# Varying a nanobody against a Zn-ribbon motif protein

The target, a Zn-ribbon motif protein: MKWKEMAKPNKKGPIKTIMIFCAKCRAPLYKYRKGGKGALVKCFVERIVEDHTNKQCECPNCQSTFARETLIRGTPAYKMIGGKVMAK

The starting nanobody: QWQLVESGGGLVQAGGSLRLSCTASGFVDRVHYSGWYRQTAGNEREWVAFIFSPGDTYYADSVKGRFTISRDNAKNTVYLQMNSLKPEDTAVYYCATLARKRNIINKYWGQGTPVTVSS

Numbering runs sequentially along each chain and follows no antibody scheme. Nothing here rests on measurement; every structure and every effect was predicted.

The site had two parts. Target residues Val45 to Gln56, including the acidic Glu46 and Asp51, met mainly the binder's CDR1 and CDR3. A more hydrophobic patch around target Leu71, Pro76 and Tyr78, bordered by Glu69, met mainly CDR2. Each candidate was built on the working design, the best so far, and compared with it.

## Arg100Leu

Arg100Leu in CDR3 made predicted binding weaker. The arginine had formed a salt bridge with target Asp51 and hydrogen bonds to the backbone of Asp51 and Thr53. Leucine still lay against Asp51 but could supply none of those polar interactions, which probably explained the setback.

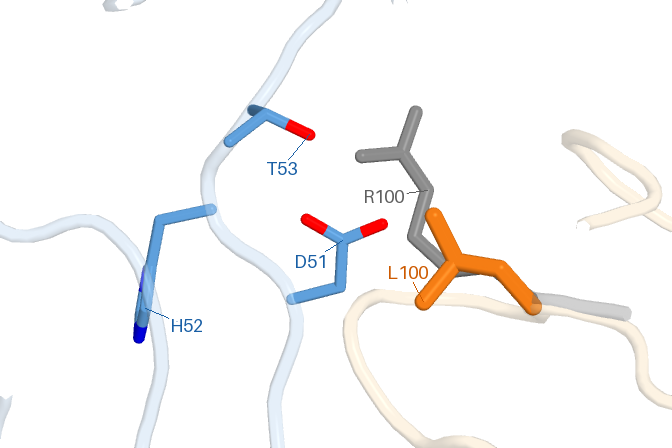
Arg100Leu, with the old side chain gray, the new one orange, and target Asp51, His52 and Thr53 blue. Only one of the repeated predictions is pictured each time, with dashes for its possible hydrogen bonds; the text goes by what most predictions agree on, which may be fewer bonds.

## Arg30Trp and Phe52Asn

With Arg30Trp and Phe52Asn, the candidate came out far behind in the prediction. Arg30 in CDR1 had paired with target Asp51 and hydrogen-bonded to Thr53 and Gln56, while Phe52 in CDR2 had covered target Glu69, Thr70, Pro76 and Tyr78. The mutant could not be placed reliably, and the damage could not be apportioned between the mutations.

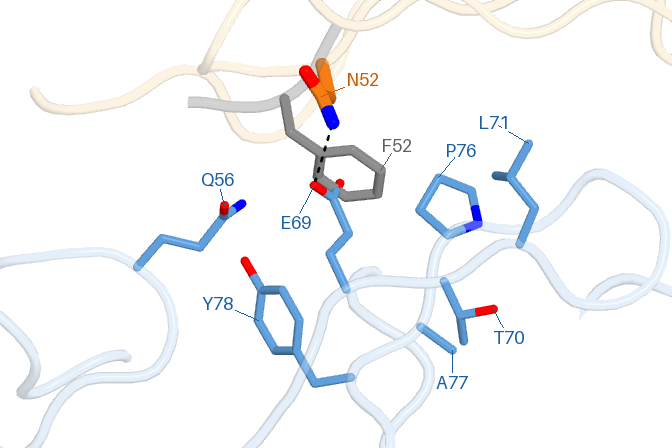
Phe52Asn beside target Glu69, Thr70, Pro76 and Tyr78.

## Arg30Asn

Predicted affinity was much lower with Arg30Asn alone. The modelled complex was too uncertain to read, but a short, neutral amide presumably could not replace arginine's reach and charge near target Asp51.

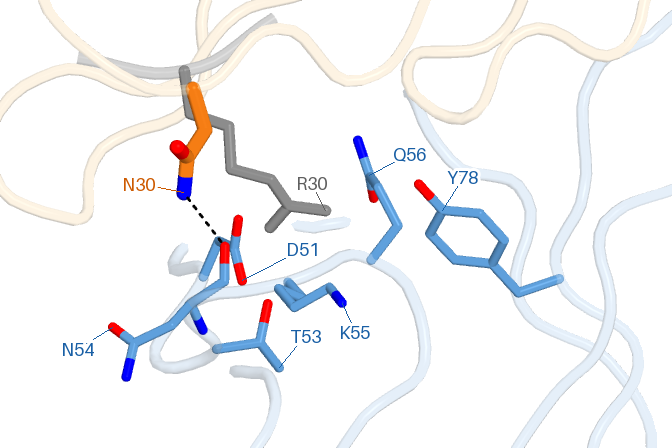
Arg30Asn with target Asp51, Thr53 and Gln56.

## His32Arg and Ser53His

Together, His32Arg and Ser53His left predicted binding about the same. His32 in CDR1 had nestled against target Val45, Asp51 and Tyr78, hydrogen-bonding to the latter two. Arg32 instead formed a salt bridge with target Asp51 and hydrogen bonds to Thr53 and Asn54, while binder Arg30 lost its own bonds to Asp51 and Thr53. One arginine seemed to stand in for the other. In CDR2, His53 only grazed target Gln56, where serine had made a backbone hydrogen bond.

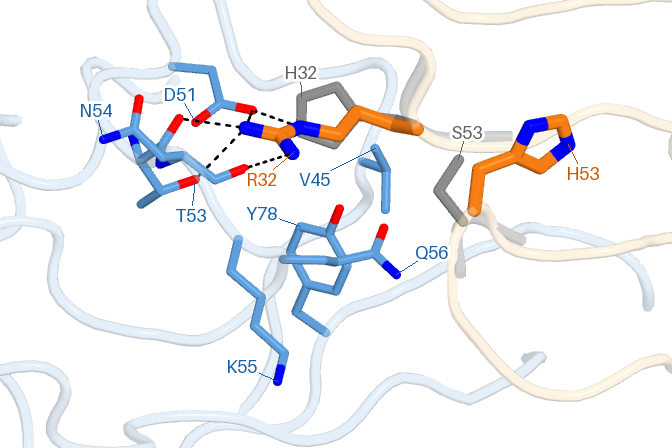
His32Arg and Ser53His among target Val45, Asp51, Thr53, Asn54, Gln56 and Tyr78.

## Arg30Gly and Phe50Gln

The candidate carrying Arg30Gly and Phe50Gln was predicted to bind far worse. Glycine removed the side chain that reached target Asp51, and polar glutamine replaced a CDR2 ring that had rested on target Leu71, Gly74 and Pro76. Either loss could have mattered, and no dependable arrangement emerged.

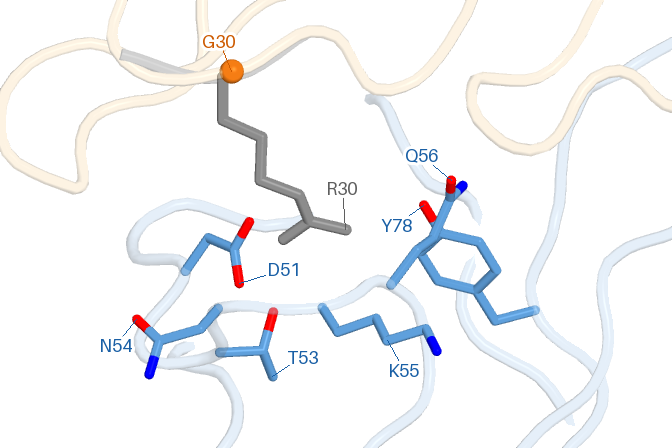
Arg30Gly near target Asp51, Thr53 and Gln56.

## Ser53Arg

Ser53Arg made little difference to predicted affinity. It exchanged the backbone hydrogen bond to target Gln56 for a salt bridge with Glu69, and binder Arg30 gained contacts along target Thr53 to Lys55. The additions brought no net benefit, so serine stayed.

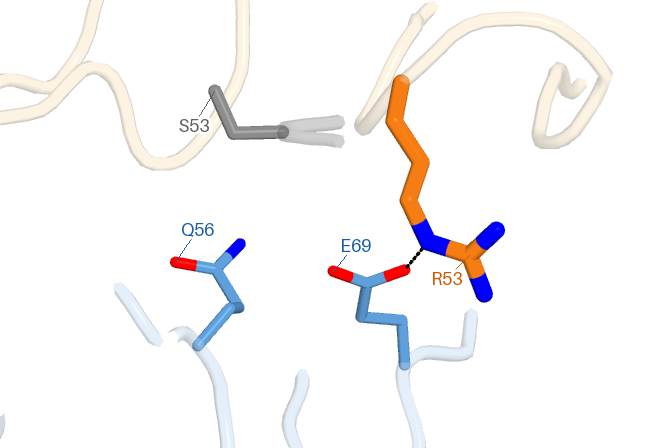
Ser53Arg with target Gln56 and Glu69.

## His32Asp

Predicted binding was far weaker with His32Asp. The new contacts could not be established, but a carboxylate now replaced a ring that had hydrogen-bonded to target Asp51 and Tyr78. Repulsion from Asp51 was a likely cause, consistent with the earlier tolerance of arginine here.

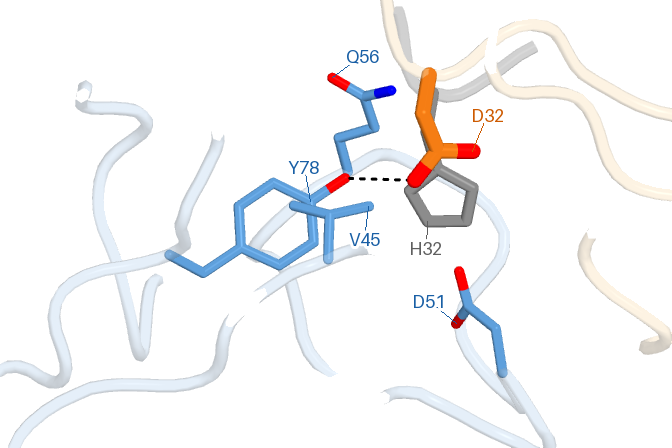
His32Asp beside target Val45, Asp51 and Tyr78.

## Lys107Val

Lys107Val in CDR3 came out behind in the prediction. Lysine's salt bridge with target Glu46 gave way to valine contact with Trp3, and binder Ile105 lost its backbone hydrogen bond to target Val49. The β-branched valine may have disturbed the neighbouring backbone pairing.

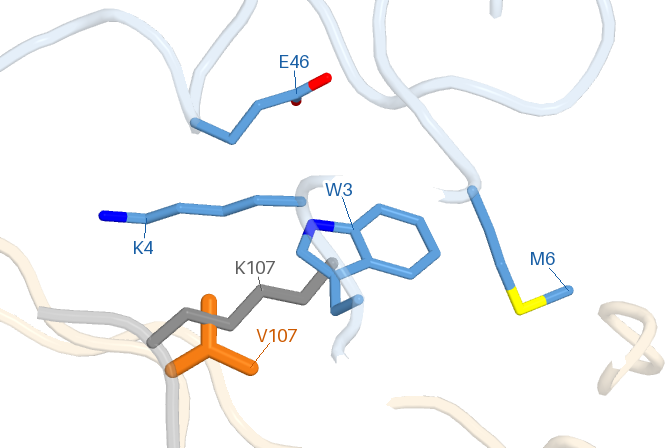
Lys107Val with target Trp3 and Glu46.

## Val31Thr and Ile104Met

Combining Val31Thr and Ile104Met lowered predicted affinity. Before and after, binder position 31 only brushed target Gln56, and position 104 only skirted target Val49 and Glu50. The contacts did not explain this result.

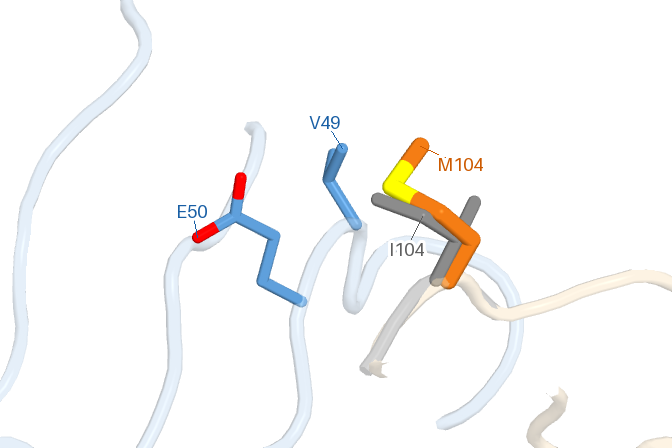
Ile104Met next to target Val49 and Glu50.

## Ile105Val

With Ile105Val in CDR3, predicted binding was stronger. Isoleucine had leaned on target Ile48 and Asp51; valine lay along Ile48, Val49 and Glu50 and kept the backbone hydrogen bond with Val49. Being one carbon smaller may have let it settle more comfortably against that strand. This candidate replaced the starting nanobody as the working design.

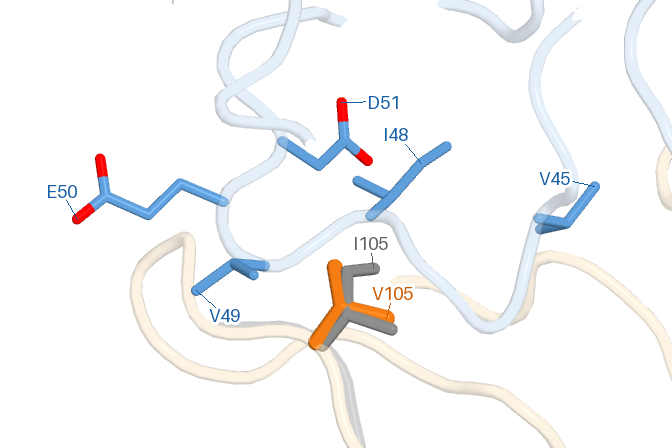
Ile105Val along target Ile48, Val49, Glu50 and Asp51.

## Asp56Thr

Asp56Thr in CDR2 raised predicted affinity. Aspartate had held a negative charge close to target Glu69, whereas threonine hydrogen-bonded to it, plausibly turning a repulsion into an attraction. Elsewhere, binder Pro54 and Val105 gained contact with target Gln56 and Asp51, respectively, and binder Trp109 left target Trp3. The mutation was carried forward.

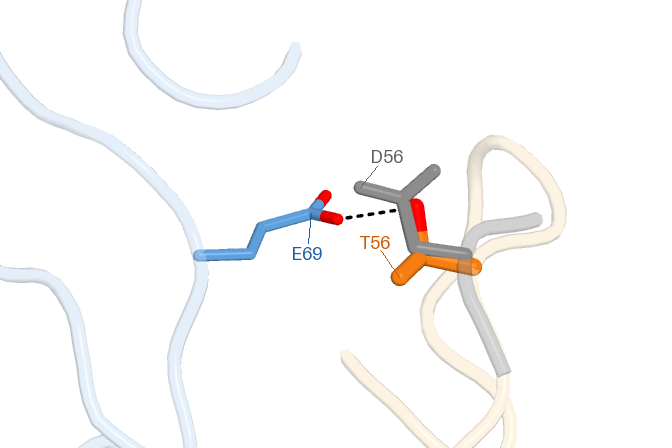
Asp56Thr facing target Glu69.

## Phe50Trp and Val105Tyr

Phe50Trp with Val105Tyr gave much weaker predicted binding. Both enlarged side chains already in close contact, Phe50 with target Leu71 and Pro76, and Val105 with target Ile48 to Asp51. Crowding at either place was plausible, though there was no trustworthy model to confirm it.

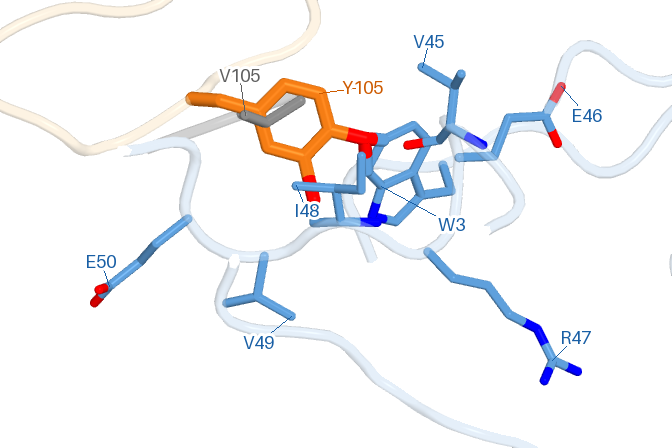
Val105Tyr with target Trp3 and Val45 to Glu50.

## Leu98Trp

Leu98Trp in CDR3 fell far behind in the prediction. Tryptophan touched target Val45 and Glu46 just as leucine had, but the salt bridge from binder Lys107 to Glu46 disappeared. That loss may have been a symptom of a ring too bulky for the space.

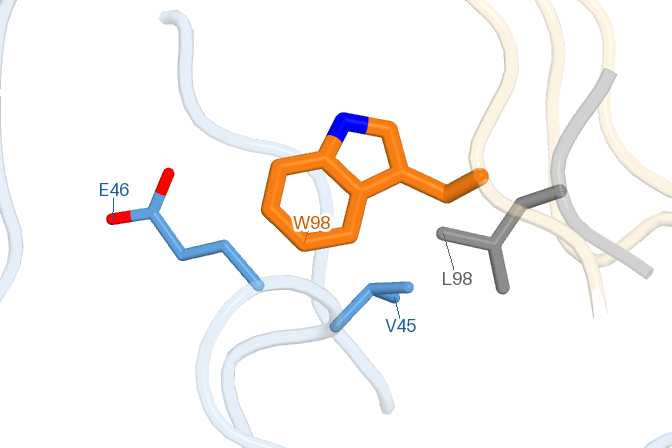
Leu98Trp against target Val45 and Glu46.

## Pro54Ser and Leu98Val

With Pro54Ser and Leu98Val, the nanobody was predicted to bind better. In CDR2, proline had rested against target Gln56 and Glu69, and serine now hydrogen-bonded to Glu69. Val98 retained leucine's contacts with target Val45 and Glu46. New hydrogen bonds also joined binder Tyr33 to target Glu46 and binder Ser53 to target Gln56. Either mutation could have been responsible, and both entered the working design.

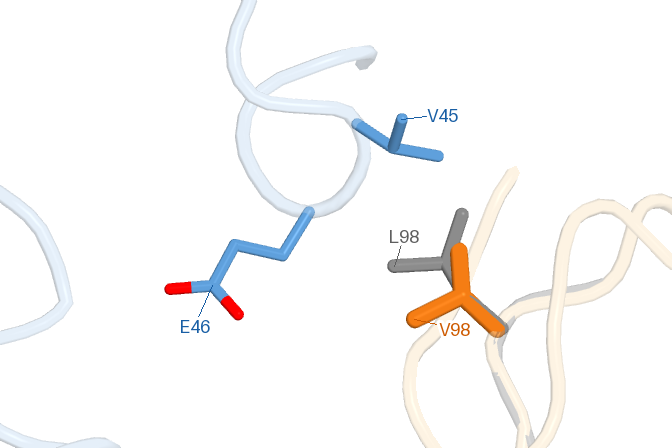
Leu98Val against target Val45 and Glu46.

## Ser54Glu and Tyr58Phe

Predicted affinity was essentially unchanged by Ser54Glu and Tyr58Phe. Glu54 lay against target Gln56 and Glu69, with a backbone hydrogen bond to Glu69 replacing serine's bond. Phe58 covered target Thr70 and Leu71 as tyrosine had, suggesting that the hydroxyl added little. Neither mutation was kept.

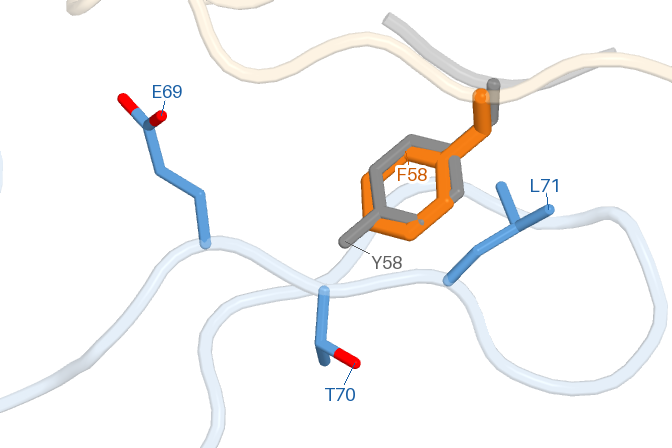
Tyr58Phe beside target Glu69, Thr70 and Leu71.

## Phe52Leu and Asn103Tyr

Phe52Leu plus Asn103Tyr came out about level in the prediction. Leu52 still reached target Glu69 but gave up Thr70, Pro76 and Tyr78, and binder Thr56 lost its hydrogen bond to Glu69. In CDR3, Tyr103 preserved asparagine's backbone pairing with target Asp51 and its contact with His52. Why the losses cost so little was unclear, and the working design stood.

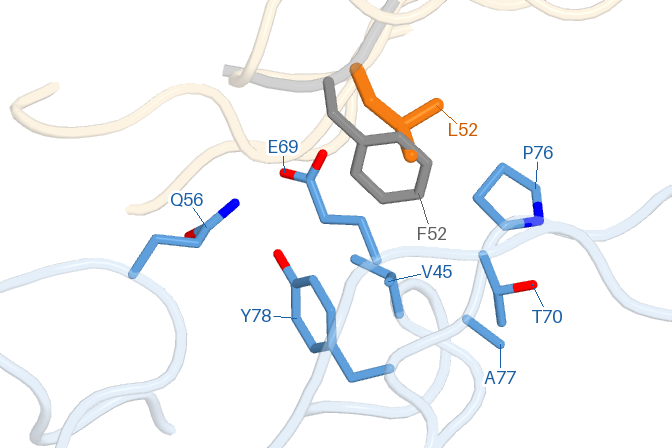
Phe52Leu with target Glu69, Thr70, Pro76 and Tyr78.

## Lys107Leu

Lys107Leu scarcely altered predicted binding and was not adopted. Leucine gave up the salt bridge and hardly reached target Glu46, which also lost its hydrogen bond from binder Tyr33. The salt bridge therefore seemed dispensable in this design. Unlike valine earlier, leucine did not cost the backbone bond to target Val49.

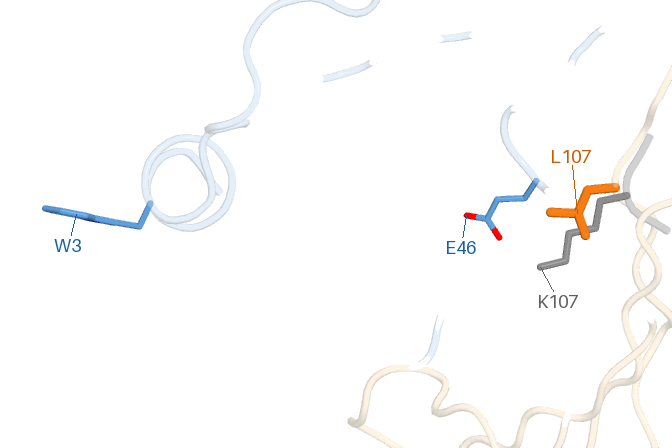
Lys107Leu near target Trp3 and Glu46.

## Ser54Glu and Asn103Gly

The candidate with Ser54Glu and Asn103Gly was predicted to bind about as well as the working design, which stayed in place. Glu54 traded serine's hydrogen bond for packing against target Gln56 and Glu69. Gly103 lost contact with target His52 yet kept the backbone bond to Asp51, an interaction that needs no side chain.

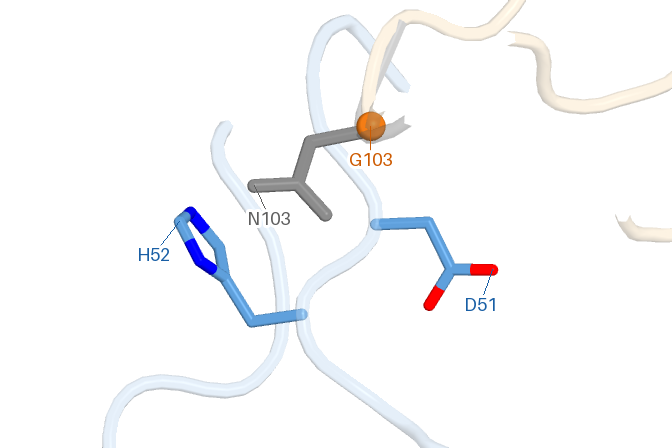
Asn103Gly beside target Asp51 and His52.

## Asn103Arg

Predicted affinity held roughly steady with Asn103Arg, so asparagine remained. Arginine made the same backbone bond to target Asp51 and the same contact with His52, without adding a salt bridge. Again, the main chain appeared to do the work.

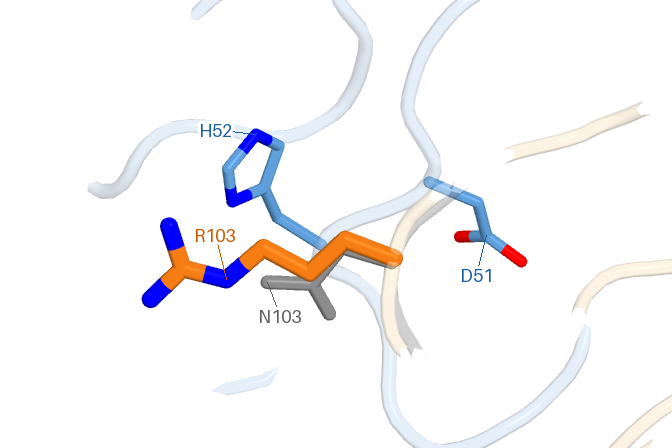
Asn103Arg beside target Asp51 and His52.

## The design with Pro54Ser, Asp56Thr, Leu98Val and Ile105Val

The best design overall carried Pro54Ser, Asp56Thr, Leu98Val and Ile105Val. Its predicted binding was far stronger than that of the starting nanobody, and its interface was modelled with confidence.

Its sequence: QWQLVESGGGLVQAGGSLRLSCTASGFVDRVHYSGWYRQTAGNEREWVAFIFSSGTTYYADSVKGRFTISRDNAKNTVYLQMNSLKPEDTAVYYCATVARKRNIVNKYWGQGTPVTVSS

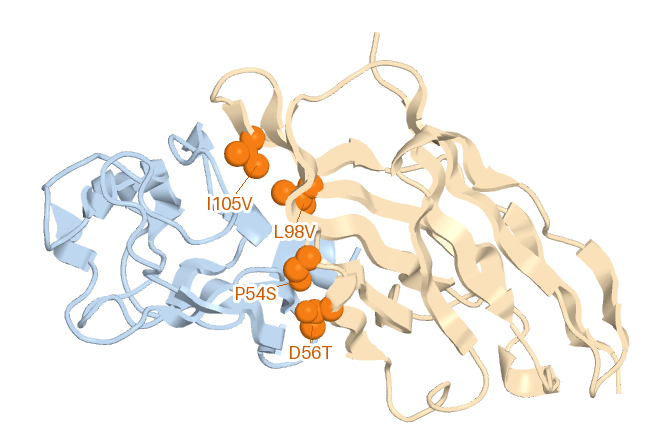
The whole final complex, with the target pale blue, the binder pale orange, and the side chains changed by Pro54Ser, Asp56Thr, Leu98Val and Ile105Val as orange spheres.

## What this target wants from a binder

The predictions favored positive charge and hydrogen-bond donors around target Asp51, supplied by binder Arg30, His32 and Arg100. They also favored intact backbone pairing from binder positions 103 and 105 to target Asp51 and Val49. Position 103 accepted very different side chains, whereas compact valine did best at 105 and, alongside Ser54, at 98.

Across the hydrophobic patch, the preferred design kept binder Tyr33, Trp47, Phe50, Phe52 and Tyr58, although Leu52 and Phe58 were tolerated in paired mutations. Near target Glu69 it used small hydroxyl side chains, with clearer support for binder Thr56 than for Ser54.

The predictions argued against removing the binder's arginines at 30 or 100, placing aspartate at 32 or 56, and introducing tryptophan at 98 or valine at 107. Enlarging positions 50 and 105 together was also strongly disfavored.